Design review: a minibinder against a Tsuneonella attachment protein

The target is an attachment protein from Tsuneonella, and the sequence used here may be a single domain of it.

Target sequence: MKIPANAHVAVVDGERFVLMRNAGTVADAKLAHVDDPSLDGEDESGAHGHNDPRSDDYRTQEKLDHAASVASWLNRAVLQHRIESLIIVADPDTMGELRRHYHTALQDVLVGELAKQLTGMPGPDILKAIEAA

The site is the face of a target helix and the loops beside it. The binder is a helical miniprotein of 70 residues.

Starting design: MSEYERRMAETAALGKKLEPELAKELEKHAPPEKREQAMKDFLFLMGIARSPKIAREVYEDMVEIAKAAN

Folding the sequences together gives this model.
């Protein structure tokens, strides 16, 4: 799929959230990381009240809470008009949980979804995966 | 009561306390035609908040949206 100019790309998995933006054109897209201070603390382990982060029960709840926190952040960014076009890239389980929490305003700006775990990949590789979908 | 249950109860209680505070800020800053939707948006976002920190961030963001709408 094509990435509109200035569109945001949210790359999410069960533990990570990386936000990028197309700083290029639609014909010559270039993903740049978005530096937003509100991203640094959105998934606080102390805020979740877990006893053992390696327990399967608590890790499952942490992933659900992480996805809810990311969706909350994206919803608020959209309502604030800080995001006007959005592509979401996430593994299937995380994508499913994100979808449960979409505000209608987020749905209105959603250009597309790519159900792949691409967190940790360089921007050029993520760009290639999105454009090939 | 687990730590998770305590956190979710605290989050819900904070949301309930912040609702009338947001109504005051909306009356002060938002155009009348936008107030009902802004409250619906707040309640939607509060329903997915998983901690008091996030609930307060939701409130603060909705206040900023109201100020920007004037």
């Amino acid at each position: 799929m094509k990435i509109p100019a200035n569109a945001h790309v949210a790359v999410v998995d069960g533990e990570r959230f990386v936000l990028m933006r197309n700083a290029g054109t639609v014909a010559d897209a270039k993903l740049a990381h978005v530096d937003d201070p509100s991203l640094d603390g959105e998934d606080e382990s102390g805020a979740h009240g877990h006893n053992d982060p390696r327990s399967d029960d608590y890790r499952t709840q942490e992933k659900l809470d992480h996805a809810a926190s990311v969706a909350s952040w994206l919803n608020r960014a959209v309502l604030q008009h800080r995001i006007e076009s959005l592509i979401i890239v996430a593994d299937p389980d995380t994508m499913g949980e994100l979808r449960r929490h979409y505000h209608t305003a987020l749905q209105d700006v959603l250009v597309g979804e790519l159900a792949k775990q691409l967190t940790g990949m360089p921007g050029p590789d993520i760009l290639k995966a999105i454009e090939a979908a | 009561m687990s730590e998770y249950e305590r956190r979710m109860a605290e989050t819900a209680a904070l949301g309930k306390k912040l609702e009338p505070e947001l109504a005051k800020e909306l009356e002060k800053h938002a155009p009348p035609e936008k107030r009902e939707q802004a409250m619906k948006d707040f309640l939607f976002l509060m329903g997915i908040a998983r901690s008091p920190k996030i609930a307060r961030e939701v409130y603060e963001d909705m206040v900023e949206i109201a100020k920007a709408a004037n």

On the target, Q61 and the acidic D65 mark one end of the site, and the small A68, S69 and S72 lie in the middle. N75, R76, L79 and Q80 form the other end, while H101, Y102 and H103 line one flank and D40 sits on the other. All structures and binding outcomes described here come from computation, not from measurement.

Each design is made from the baseline, meaning the best design so far, and is compared with it. The starting design is the first baseline. Mutated positions always belong to the binder.

1. The first design changes E to L at position 21, in the binder's first helix, where the glutamate has no lasting contact with the target. The mutation is expected to reduce affinity and is not kept. The leucine does not engage the target either, so the contacts leave this result unexplained.

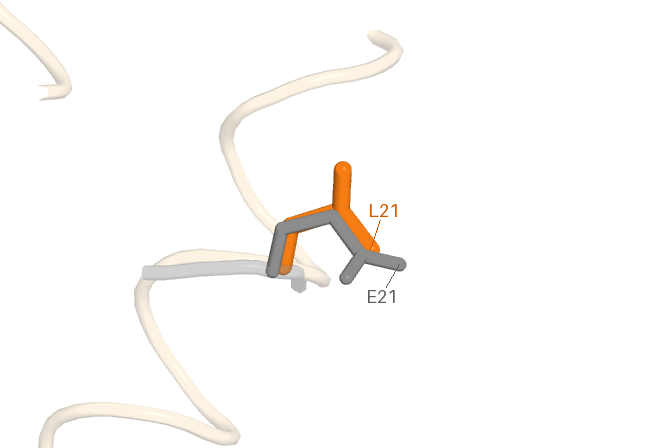
E to L at position 21, with the old side chain in gray and the new one in orange; target residues, blue in these close-ups, are too distant to appear here. Each close-up shows one of several predicted models, with close polar atoms joined by dashes; some don't hold up in repeat predictions, and the text doesn't count them.

2. In the second helix, D41 rests against the target's L79 and H103 and forms a hydrogen bond with H103. This design changes D to H at position 41. Predicted affinity is much lower, and the baseline stands. No reliable bound arrangement emerges, so there are no new contacts to inspect. A bulkier, mostly neutral ring may be a poor substitute for a short carboxylate as the partner of H103.

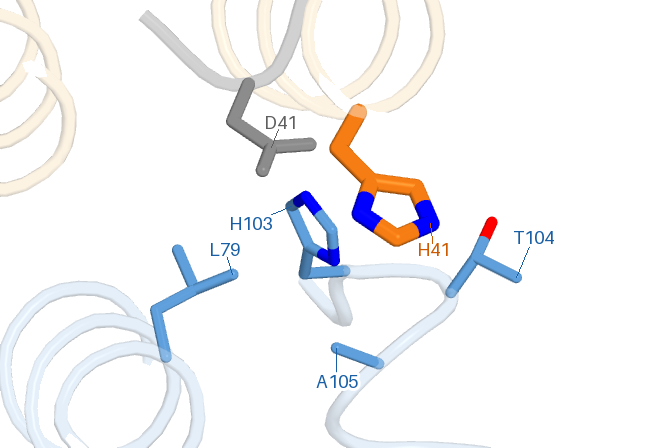
D to H at position 41, with target residues L79, H103, T104 and A105.

3. The mutation is I to L at position 65, in the third helix, where the isoleucine lies against the target's L79 and Q80. The design is predicted to bind much more weakly, so I65 stays. Leucine reaches the same two residues, but contacts shift elsewhere. The binder's R50 and S51 gain hydrogen bonds to the target's D40, while the binder's D41, R50 and D61 lose their packing against H103, A68 and R76, respectively. Moving the branch point of this side chain may be enough to change how the whole binder sits.

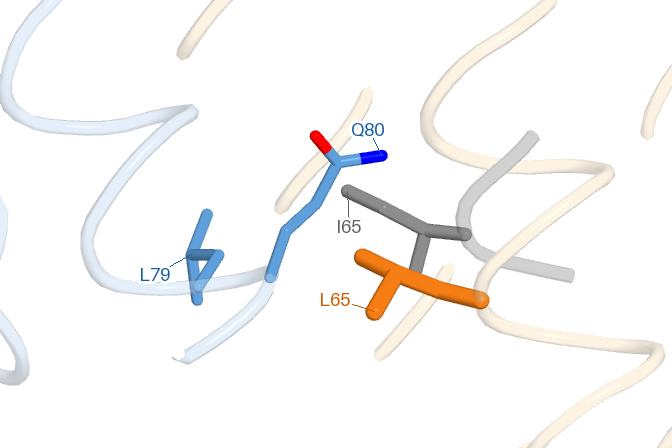
I to L at position 65, beside target residues L79 and Q80.

4. This design changes F to R at position 44, in the second helix, where the phenyl ring sits against the target's Y102 and H103. The predicted effect is strongly negative, and the mutation is dropped. The variant cannot be placed on the target with confidence. A flexible, charged side chain probably cannot reproduce the packing of a flat, nonpolar ring against this loop.

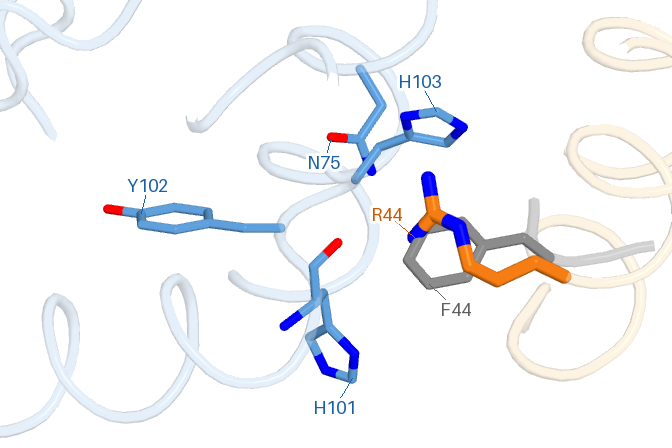
F to R at position 44, overlaid on the baseline pose, with target residues N75, H101, Y102 and H103.

5. Two mutations come together: F to H at position 44, next to the target's Y102 and H103, and I to Y at position 54, where the third-helix isoleucine only grazes the target's E42, S69 and S72. The pair is expected to reduce affinity greatly, and neither is kept. H44 retains the H103 contact and hydrogen bonds to the backbone of the target's H101, but loses Y102. Y54 meets the target's D40 and R76, with a hydrogen bond to the latter. The first helix also changes partners: Y4 and R7 gain contacts with the target's G46, H48 and G49, giving up packing against Q61 and a salt bridge to D65. The new contacts apparently fail to repay the losses, though this design cannot apportion the cost between the mutations.

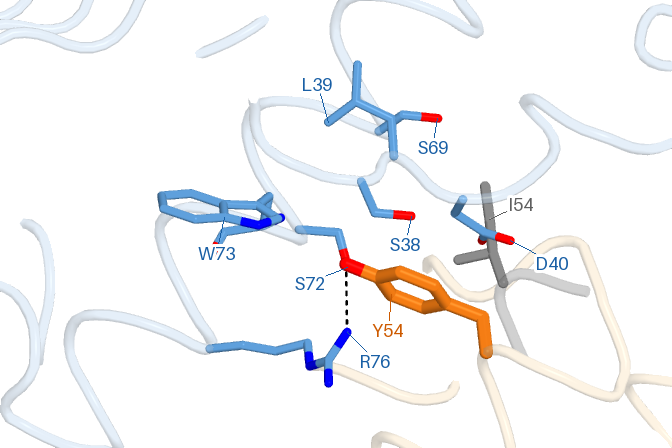
I to Y at position 54, among target residues including D40, S69, S72, W73 and R76.

6. This design combines Y to R at position 4 with D to H at position 41. In the first helix, Y4 touches and hydrogen bonds to the target's Q61, while D41 contacts L79 and H103. Predicted affinity is far lower, leaving the baseline unchanged, and the modelled complex is too uncertain to interpret. H41 alone carries a large penalty in design 2 and could account for this one, so little can be concluded about R4.

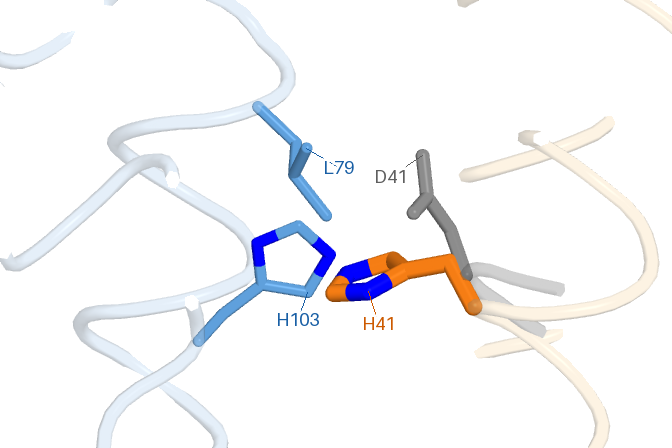
D to H at position 41, superimposed on the baseline pose beside target residues L79 and H103.

7. The mutations are E to A at position 10 and L to I at position 26, both in the first helix and neither in steady contact with the target. The design is predicted to bind more tightly and becomes the baseline, carrying both forward. A10 and I26 also make no lasting target contact, so the interface offers no explanation. Alanine favors helix formation and might steady the fold, but neither mutation is tested alone.

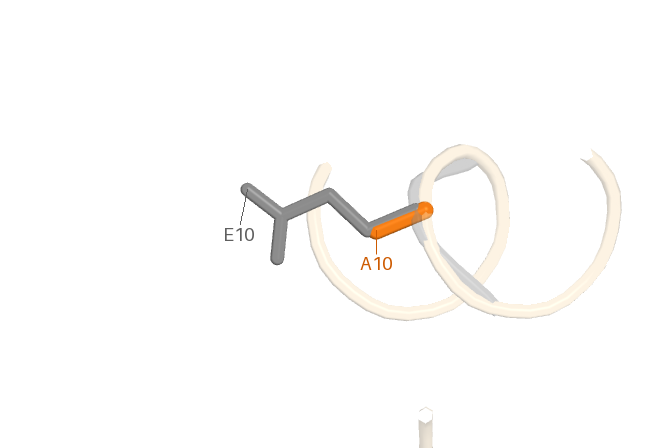
E to A at position 10, with no target residue near enough to be drawn.

8. R50, in the loop between the binder's second and third helices, lies against the target's D65 and A68 and forms a salt bridge with D65. This design changes R to M at position 50. The predicted effect is negative, and arginine is retained. Methionine still touches both residues but cannot form the salt bridge, which suggests that the positive charge contributes something beyond the packing of a long side chain.

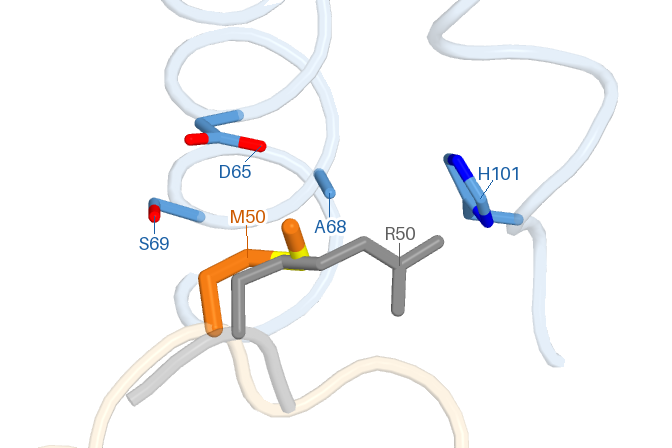
R to M at position 50, with target residues D65, A68, S69 and H101.

9. Here the mutation is D to P at position 41, replacing the aspartate that touches the target's L79 and hydrogen bonds to H103. Much weaker binding is predicted, and the baseline is unchanged. No dependable pose is found. Proline cannot supply the side-chain hydrogen bond, and it may also distort the helix that presents the binder's F44, L45 and I48.

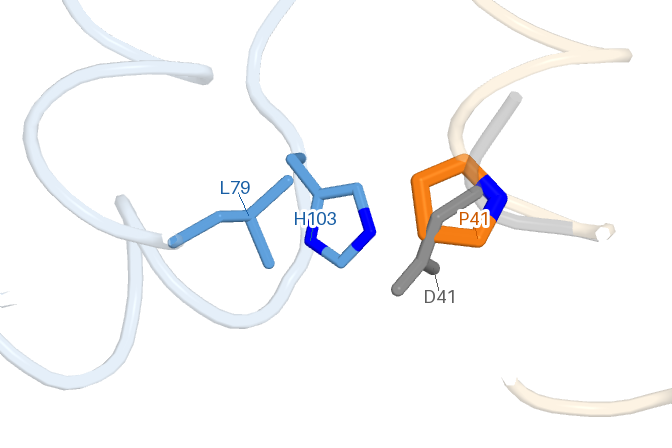
D to P at position 41, overlaid on the baseline pose near target residues L79 and H103.

10. This design changes L to E at position 45, where the second-helix leucine nestles against the target's N75 and R76. The mutation is expected to reduce affinity sharply and is discarded. The binder's placement becomes uncertain. Although glutamate could in principle pair with R76, the leucine probably covers the nonpolar parts of these target side chains, where a carboxylate would be costly to shield from water.

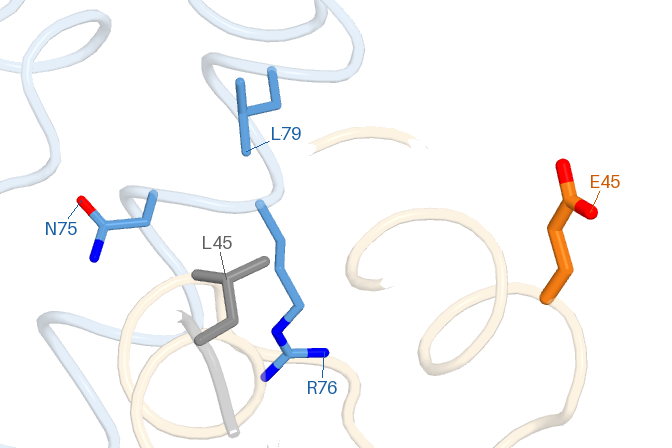
L to E at position 45, placed on the baseline pose with target residues N75, R76 and L79.

11. The third helix receives two mutations, E to W at position 57 and D to E at position 61. Both original residues form salt bridges with the target's R76. E57 also lies near the like-charged D40 of the target, while D61 rests against R76 and Q80 and hydrogen bonds to Q80. Predicted affinity is much lower, and neither mutation is carried forward. Without a trustworthy pose, the cause remains open: tryptophan may be too bulky, the longer glutamate may misplace its charge, or both.

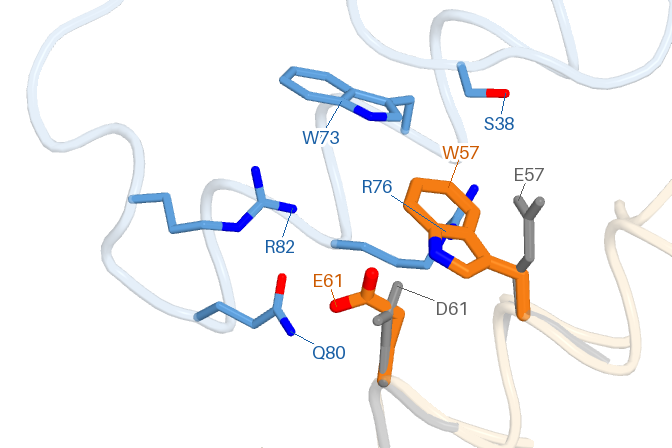
E to W at position 57 and D to E at position 61, overlaid on the baseline pose, with target residues S38, W73, R76, Q80 and R82.

12. This design pairs I to V at position 48 with I to M at position 65. I48, in the second helix, touches the target's S72 and H101, and I65 touches L79 and Q80. The predicted effect is large and negative, so both isoleucines remain. The new residues keep those partners, V48 adds the target's A68, and the binder's L45 now reaches L79. These contacts do not explain the loss. A poorer fit of shape is plausible, as with leucine at position 65, but either mutation could be responsible.

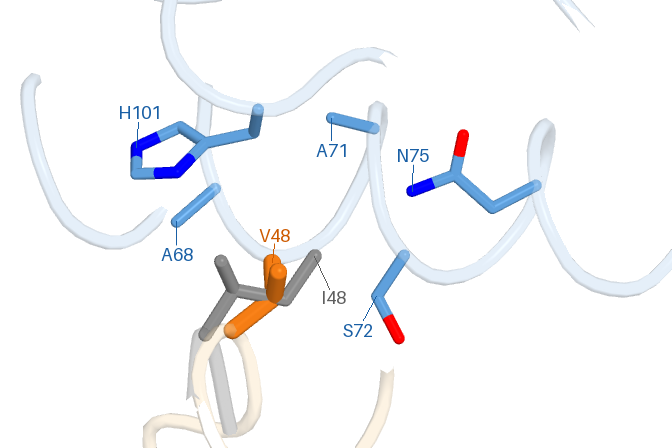
I to V at position 48, with target residues A68, A71, S72, N75 and H101.

13. The mutation F to H at position 44 is now made alone, replacing the ring that lies against the target's Y102 and H103. The design is predicted to bind far more weakly and is set aside. As in design 5, histidine keeps H103 and hydrogen bonds to the H101 backbone but loses Y102. The binder's D61 also stops packing against the target's Q80. Together with the arginine result, this suggests that position 44 needs nonpolar packing more than an added polar interaction.

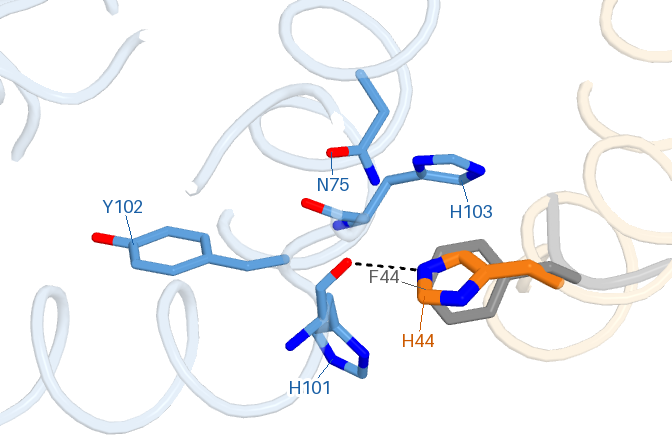
F to H at position 44, beside target residues N75, H101, Y102 and H103.

14. The mutations are D to E at position 41, next to the target's L79 and H103, and R to E at position 50, where arginine touches A68 and pairs with D65. Together they are expected to reduce affinity greatly, and the baseline holds. No convincing complex is predicted. E50 would put a negative charge beside D65, a likely source of repulsion, while the extra length of E41 might disturb the hydrogen bond to H103. Their separate effects are unknown.

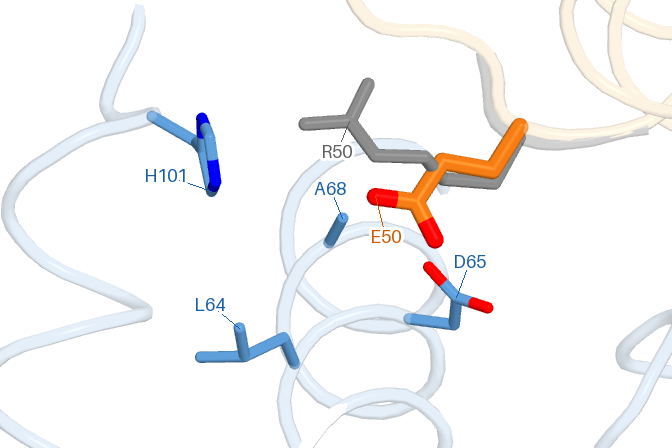
R to E at position 50, superimposed on the baseline pose with target residues L64, D65, A68 and H101.

15. This design changes E to D at position 57, where the glutamate forms a salt bridge with the target's R76 and lies close to its D40. Predicted affinity is higher, and D57 joins the baseline. The shorter side chain only brushes R76, and both the salt bridge and the close approach to D40 are gone. Relief of that repulsion may outweigh the lost pairing, particularly as the binder's D61 still engages R76.

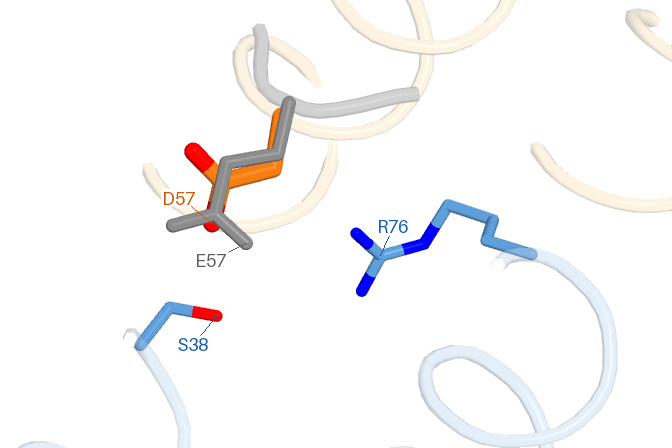
E to D at position 57, with target residues S38 and R76.

16. The mutation is Y to R at position 4, where the tyrosine leans on the target's Q61 and hydrogen bonds to it. It is expected to enhance affinity and is kept. Arginine gives up the hydrogen bond but stays against Q61 and adds a salt bridge to the target's D65, which probably explains the gain. This also supports reading the loss in design 6 as an effect of H41.

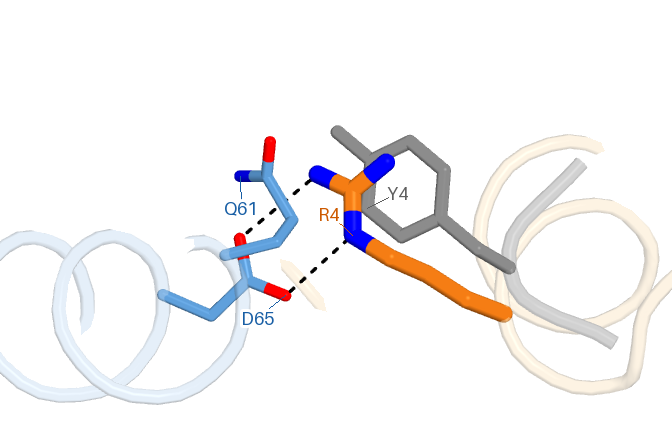
Y to R at position 4, with target residues Q61 and D65.

Design 16 is the best overall. It carries Y to R at position 4, E to A at position 10, L to I at position 26 and E to D at position 57. It is predicted to bind much more tightly than the starting design, and its interface is modelled with confidence.

Final design: MSERERRMAATAALGKKLEPELAKEIEKHAPPEKREQAMKDFLFLMGIARSPKIARDVYEDMVEIAKAAN

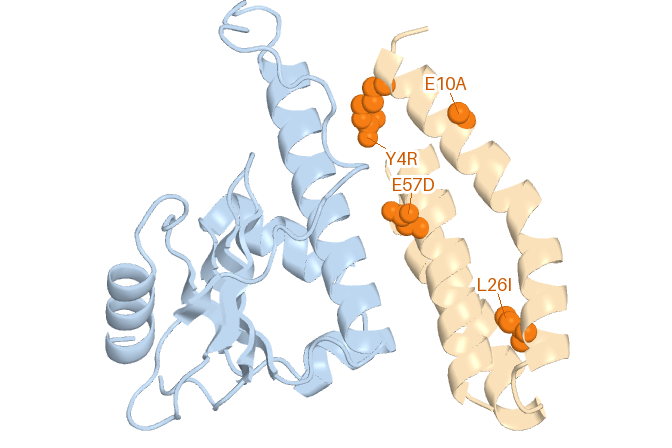
The whole final complex, with the target in pale blue, the binder in pale orange and the side chains that differ from the start as orange spheres.

For this target, the predictions favor a nonpolar center with carefully placed charges around it. The binder's F44 lies against the target's Y102 and H103, L45 against N75 and R76, I48 against S72 and H101, and I65 against L79 and Q80. Position 44 does best with a nonpolar aromatic ring, 45 with leucine and 65 with isoleucine, while the case for isoleucine at 48 rests only on a paired mutation. The binder's K53, I54 and V58 add contacts with D40, S69 and R76, though none is tested alone.

Around that center, the predictions favor positive charge facing the target's D65, supplied by R4, R7 and R50. They also favor short acidic side chains: D41 to hydrogen bond with H103, D57 to stay clear of the target's D40 and, less certainly, D61 to engage R76 and Q80. They argue against polar or charged replacements at positions 44 and 45, histidine or proline at 41, and removing the positive charge at 50. Even a conservative swap at 65 calls for caution, since a side chain can keep all its neighbors and still lower predicted affinity sharply.